# Designing a minibinder against a GreA/GreB family elongation factor

A tryptophan sits on a strand of this target, a GreA/GreB family elongation factor from Desulfovibrionaceae, among hydrophobic side chains and a short way from a histidine. A 75-residue minibinder is modelled against this surface. Every structure and outcome here is computed, so these are predictions of binding rather than measurements.

Target sequence: MNNAPAITITAQDAERLESLLDSLSPDAFPQLEVLERELERAIIVEPDKIPPTVVTMNSVVRFKLRPSGAVHRLKLVYPRHSAAEGETVSILAPVGSALLGLAEGDEITWPNASGGTLQLVVDHIEYQPERSGNFEL

Starting binder: SERERELRIIDSILIQAFFYWPFGQDIEGFLSQFSPERLEKVRDNVDYFVSPLEPKDAKKFKKKFLKELEKVLNQ

In silico complex, binder last:
């Protein structure tokens, strides 16, 4: 059990994610068990109560990698044929499952190609549906 | 603009492949969902993508990514 604080997610996202994960085989993707454990201990709030600085499903997240300083931007989505729509990442992808529930300023450690590590820092949530009043996504 | 959106799509493909590597994810399978035309543009942008990375990370990622990409483009 890691010592990180429980993430906060919306009731809508929790319900949809639970349904999605129940539909998958136990080995559907490497982060499945980790994501399930995070969801089991998550703080669940109504969509209009989620802090505006927290990554939710369908949020557009700008993040920075350290030490390189590179900046990237991804929209966190449920699985679908999303490549044609652009800069999306599935919740089932490793970085997608890791981003859910992080707040601006939070960072996570990620293994890099040479066997060392890098830091992924949530720089800014450019769009959060809940902050924009969009509860129907 | 459409050009800016296209570059963001290309970057998203590269950054996702970059994050898949440490977890043994199937990069070839991931890339297979994209059109050959888009993958050719991705190939053209690998050097720009890796340019801010430490040289050893850049070299290792580029080698693996291009190997997997050529498998998809040669299908």
């Amino acid at each position: 059990m890691n010592n990180a604080p429980a993430i906060t997610i919306t009731a809508q996202d929790a319900e949809r994610l639970e349904s999605l994960l129940d539909s998958l085989s136990p080995d559907a993707f490497p982060q499945l068990e980790v994501l399930e454990r995070e969801l089991e201990r998550a703080i669940i709030v109504e969509p209009d109560k989620i802090p505006p600085t927290v990554v939710t499903m369908n949020s557009v997240v700008r993040f920075k990698l350290r030490p390189s300083g590179a900046v990237h931007r991804l929209k966190l989505v449920y699985p679908r044929h999303s490549a044609a729509e652009g800069e999306t990442v599935s919740i089932l992808a490793p970085v997608g499952s890791a981003l859910l529930g992080l707040a601006e300023g939070d960072e996570i450690t990620w293994p890099n190609a040479s066997g060392g590590t890098l830091q992924l820092v949530v720089d800014h949530i450019e769009y959060q549906p809940e902050r924009s009043g969009n509860f129907e996504l | 603009s459409e050009r800016e959106r296209e570059l963001r799509i290309i970057d998203s493909i590269l950054i996702q492949a970059f994050f898949y590597w440490p977890f043994g994810q199937d990069i070839e399978g991931f890339l297979s969902q994209f059109s050959p035309e888009r993958l050719e543009k991705v190939r053209d942008n690998v050097d720009y993508f890796v340019s801010p990375l430490e040289p050893k990370d850049a070299k290792k990622f580029k080698k693996k990514f291009l190997k997997e990409l050529e498998k998809v483009l040669n299908q």

The tryptophan is W110 and the histidine is H72. The binder's first helix runs from the target's E87, past H72, to W110. Each mutant is compared with the reference, the best design so far, which is initially the starting binder.

## 1. What does S12K do?

The binder's S12, in helix 1, rests against the target's loop residue E87.

Result: The mutant comes out far behind in the prediction, with no reliable binding pose. Lysine could in principle pair with glutamate, but its long side chain probably lacks room here.

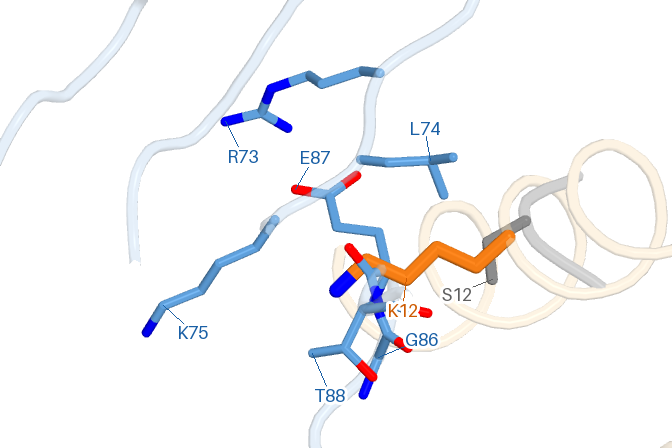
S12K laid onto the reference pose near R73 and E87, with the old side chain gray, the new one orange and target residues blue. These views use one predicted model apiece and draw its polar contacts as dashes; the text goes by what most predictions agree on, which may be fewer bonds.

## 2. How does F49A fare?

F49, in binder helix 3, packs against the target's H72.

Result: F49A is predicted to impair binding. Alanine makes no lasting target contact, and the binder's I15 loses the target's F63 and L74, while its R8 stops packing on R73. The ring may support neighboring contacts as well as covering H72.

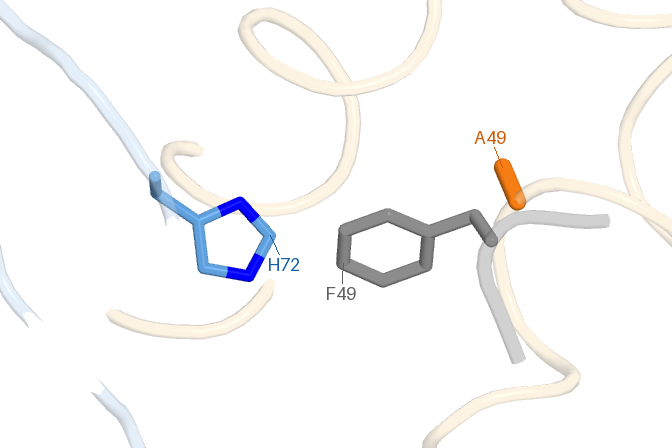
F49A beside the target's H72.

## 3. What happens with R38K?

R38, also in binder helix 3, only grazes the target's A84.

Result: The prediction is essentially unchanged, and R38 stays. Lysine keeps both the positive charge and the glancing contact, which likely makes the two interchangeable at this edge.

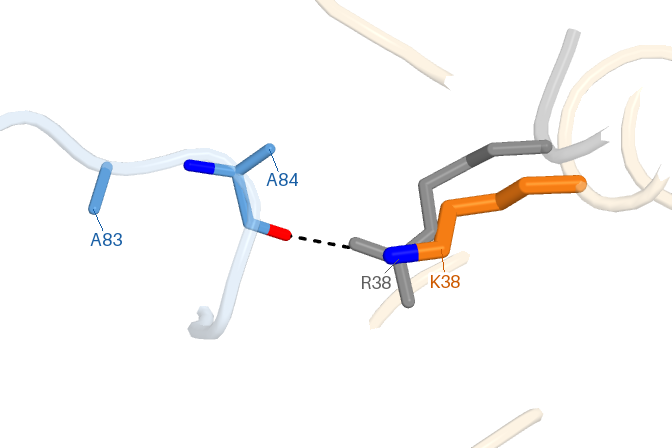
R38K near the target's A83 and A84.

## 4. What about F49H?

The binder phenylalanine that leans on the target's H72 becomes a smaller, polar ring.

Result: This mutant falls behind in the prediction. H49 holds no consistent target contact, and the binder's R8 again stops packing on R73. Together with F49A, this suggests that the position needs a large nonpolar surface.

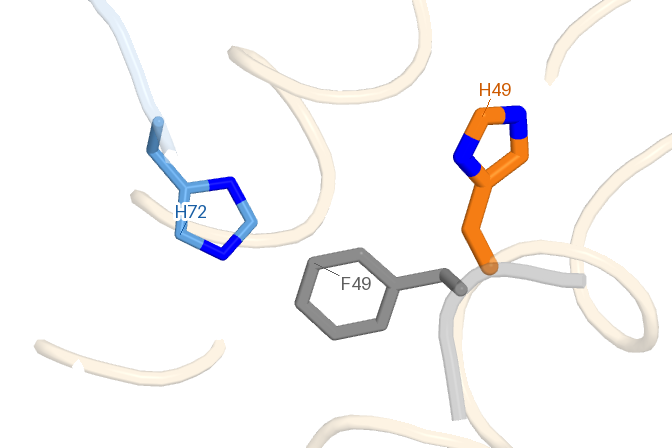
F49H with the target's H72.

## 5. What does R8D do?

R8, in binder helix 1, forms a salt bridge with the target's E87. It also packs on the target's R73, despite their shared positive charge.

Result: R8D is predicted to destabilize the complex severely, and no dependable pose emerges. Aspartate might seem to suit R73, but it is short and would repel E87. The salt bridge apparently outweighs the cost of neighboring positive charges.

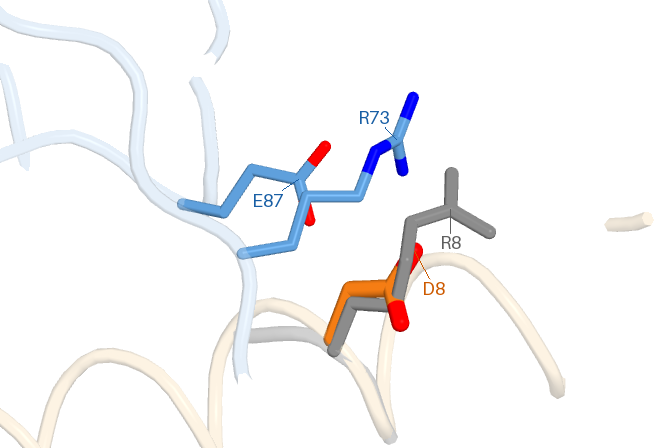
R8D laid onto the reference pose beside the target's R73 and E87.

## 6. How does D11I fare?

D11, in binder helix 1, hydrogen bonds to the target's H72.

Result: The mutation is predicted to impair binding. I11 finds no stable partner, and packing is lost between the binder's R8, Y20 and F23 and the target's R73, A93 and P111, respectively. Isolucine's hydrocarbon side chain cannot hydrogen bond, which may loosen the whole helix.

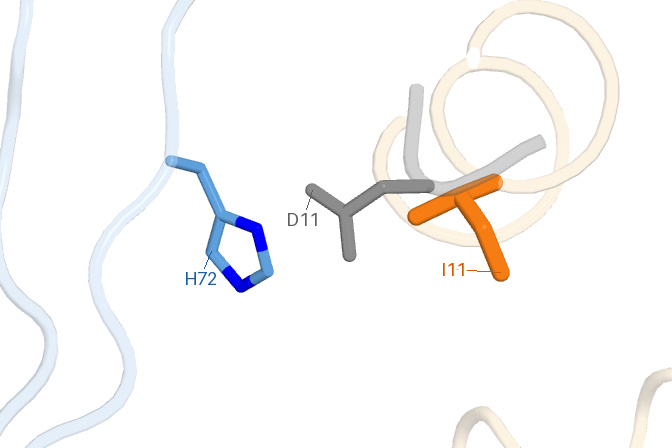
D11I next to the target's H72.

## 7. What happens with F61V?

F61, in binder helix 4, just brushes the target's A113.

Result: F61V comes out far behind in the prediction and yields no trustworthy pose. So faint a contact cannot explain this. The ring may instead brace the binder's own fold.

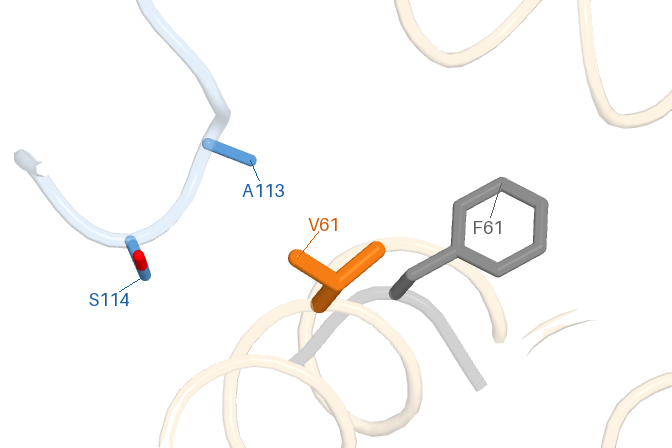
F61V near the target's A113 and S114.

## 8. What about I9V?

I9, in binder helix 1, lies against G86 in a target loop.

Result: Predicted binding holds about level, and the reference keeps I9. Valine still packs on G86, so isoleucine's extra carbon seems to add little.

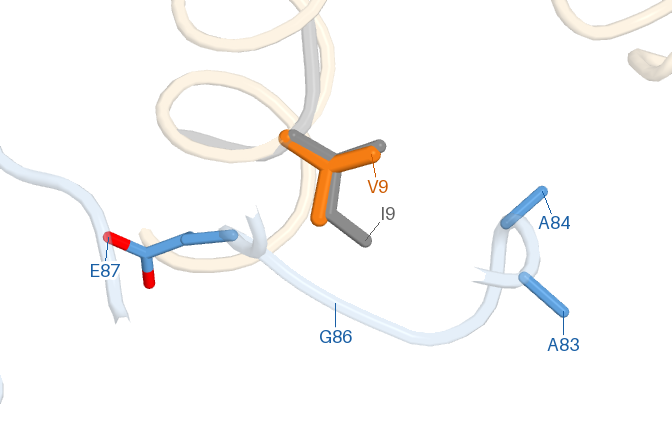
I9V beside the target's A83, A84, G86 and E87.

## 9. What does F61I do?

The binder's F61, with its faint touch on the target's A113, becomes isoleucine, one carbon larger than valine.

Result: The complex is predicted to be strongly destabilized, again without a credible pose. Both replacements are smaller than phenylalanine and branch near the backbone, so either could disturb packing within the binder.

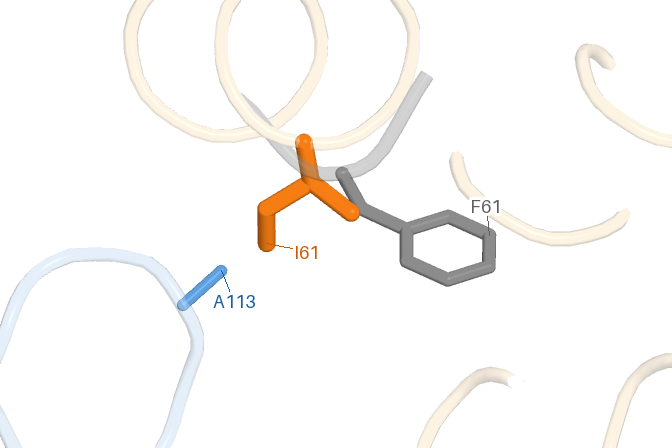
F61I laid onto the reference pose near the target's A113.

## 10. How does I15H fare?

I15, midway along binder helix 1, nestles against the target's strand residues F63, H72 and L74.

Result: I15H is predicted to impair binding sharply, and the binder settles into no convincing pose. A flat, polar ring probably suits this largely hydrophobic patch poorly.

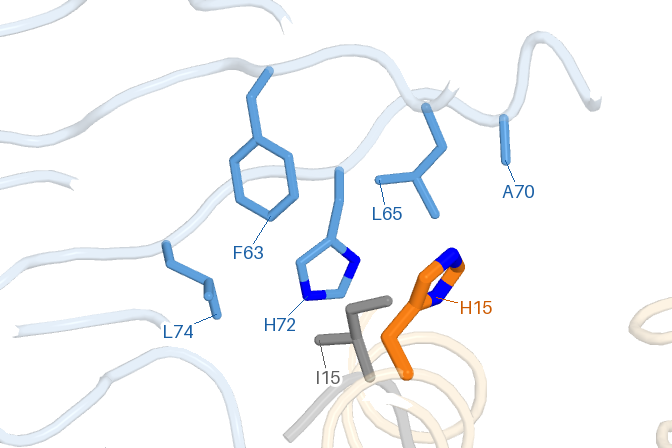
I15H among the target's F63, L65, A70, H72 and L74.

## 11. What happens with S12A?

The binder's S12, which packs on the target's E87, loses its hydroxyl group.

Result: S12A comes out ahead in the prediction and becomes the reference. A12 still packs on E87, while the binder's Q25 loses the target's P30. No new contact explains the gain. Alanine favors helices and, unlike lysine, is small, so it may steady helix 1 without crowding the target.

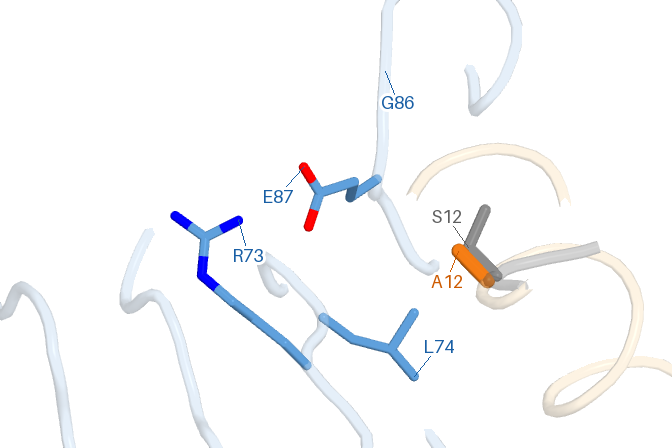
S12A near the target's R73, L74, G86 and E87.

## 12. What about D11N?

On the S12A reference, the binder aspartate that hydrogen bonds to the target's H72 becomes its neutral counterpart.

Result: The mutant lands far behind in the prediction. N11 keeps the hydrogen bond, so that contact alone does not explain the drop. The negative charge, which isoleucine also lacks, may be what matters.

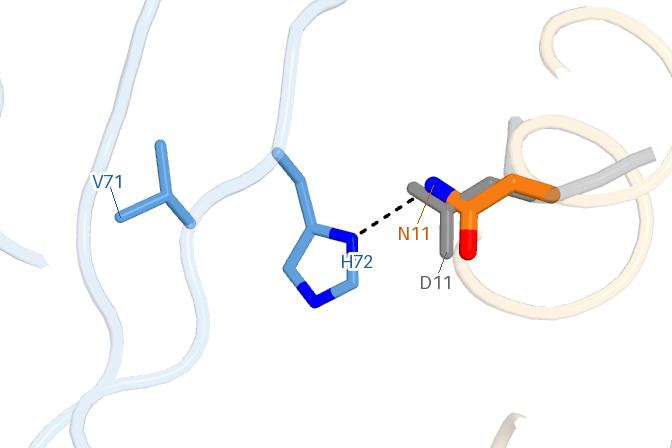
D11N beside the target's V71 and H72.

## 13. What does F19V do?

F19, in binder helix 1, packs among the target's F63, L65, V95, W110 and L120. Its backbone also hydrogen bonds to W110.

Result: F19V is predicted to destabilize the complex greatly, leaving no reliable pose. Valine is hydrophobic but probably too short to fill the pocket the ring occupies.

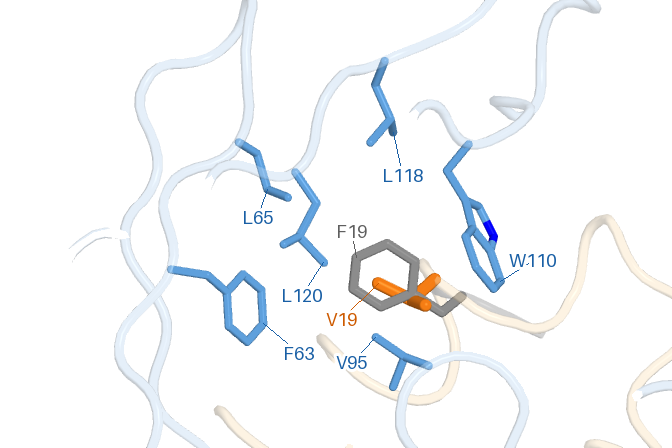
F19V laid onto the reference pose among the target's F63, L65, V95, W110, L118 and L120.

## 14. How does P22Y fare?

P22, late in binder helix 1, sits against the target's W110 and P111.

Result: P22Y is predicted to improve binding and joins S12A in the reference. Y22 keeps those contacts, extends to N112 and L118, and hydrogen bonds to the backbone of W110 and L118. Tyrosine's broad ring and polar tip likely suit this mix of hydrophobic side chains and accessible backbone.

Elsewhere, the binder's Q25 regains the target's P30 and its E54 reaches P67. The binder's F19 gives up its hydrogen bond and its packing on L120, and W21 leaves A113.

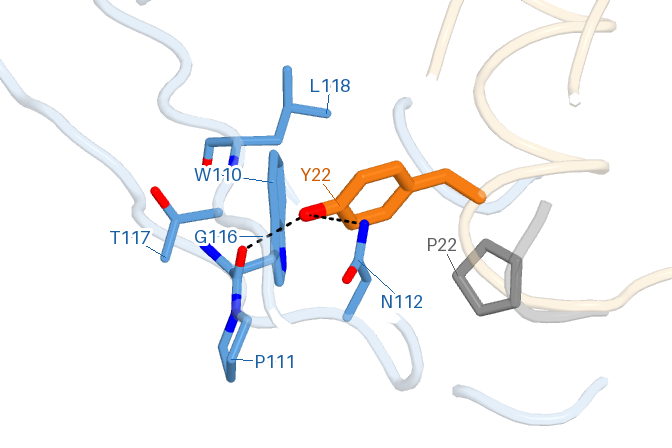
P22Y, with the old binder laid onto the new pose, near the target's W110, P111, N112 and L118.

## 15. What happens with F18L?

In the S12A/P22Y reference, F18 of binder helix 1 packs on the target's L118.

Result: F18L comes out behind in the prediction. Leucine loses L118 and only skims the target's L65, although the binder's I15 now packs on L65. The ring's longer reach seems useful.

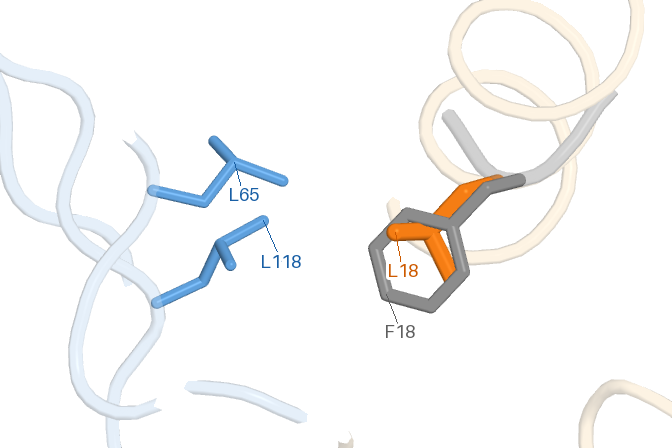
F18L with the target's L65 and L118.

## 16. What about I15Y?

The binder isoleucine that packs on the target's F63, H72 and L74 becomes a bulky aromatic.

Result: Predicted binding is heavily impaired. Y15 keeps F63 and H72, trades L74 for V89 and V95, and hydrogen bonds to the R73 backbone. But the pose shifts, costing the binder I9's packing on E85 and Q16's hydrogen bond to the T88 backbone. Like histidine, tyrosine probably fits this spot poorly, and new contacts do not make up for that.

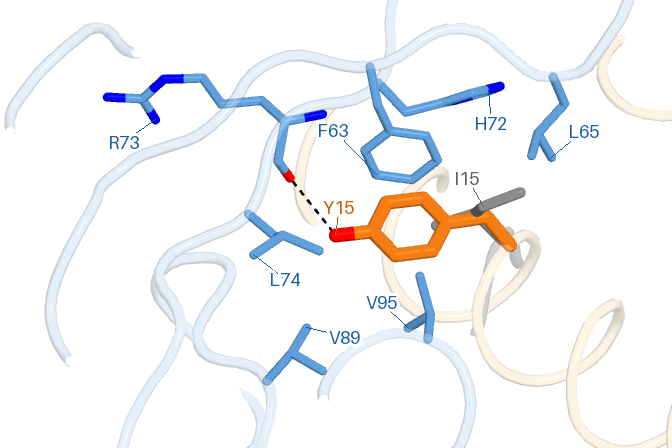
I15Y among the target's F63, H72, R73, L74, V89 and V95.

## 17. What does D11T do?

The binder's D11, still hydrogen bonded to the target's H72, becomes a short, neutral residue with a hydroxyl group.

Result: D11T trails far behind in the prediction. Threonine makes only marginal contact with H72. Every replacement tried here removes the negative charge and loses ground, which points to a role for the carboxylate.

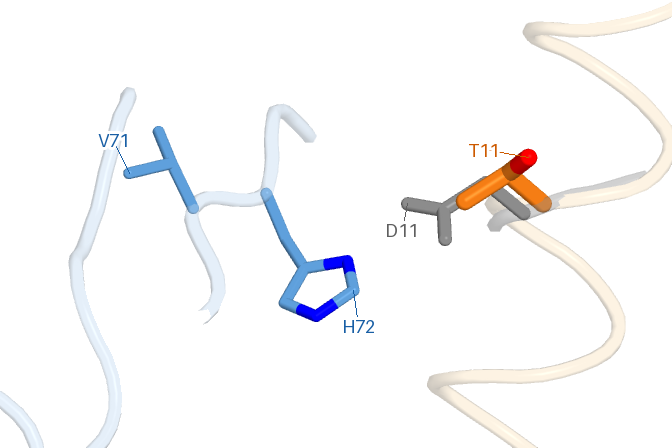
D11T near the target's V71 and H72.

## The best design

The best design is S12A/P22Y. It comes out far ahead of the starting binder in the prediction, and its interface is modelled with confidence.

Final sequence: SERERELRIIDAILIQAFFYWYFGQDIEGFLSQFSPERLEKVRDNVDYFVSPLEPKDAKKFKKKFLKELEKVLNQ

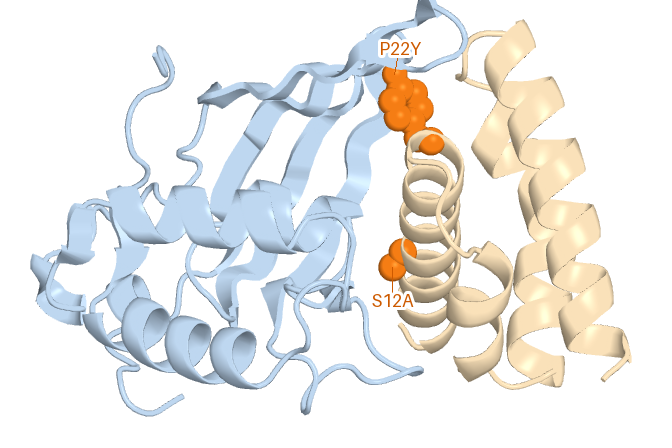
The final complex, with the target pale blue, the binder pale orange and the side chains that differ from the start as orange spheres.

## What this target wants

The predictions favor a binder whose first helix carries the interface. At the polar end, they favor R8 paired with the target's E87, a small alanine at 12, and a negatively charged D11 facing the target's H72. In the middle, they favor aliphatic I15 against the target's F63 and L74, with phenylalanines at 18 and 19 reaching L118 and W110. At 22, they favor tyrosine, which both packs and hydrogen bonds to the target's backbone.

Beyond that helix, the predictions favor keeping F49 against the target's H72, and F61, possibly for the binder's own fold. Conservative swaps at binder positions 9 and 38 make little difference. The changes to avoid are charge reversal at 8, neutral residues at 11, a long side chain at 12, polar rings at 15, and smaller replacements for the phenylalanines at 18, 19, 49 and 61.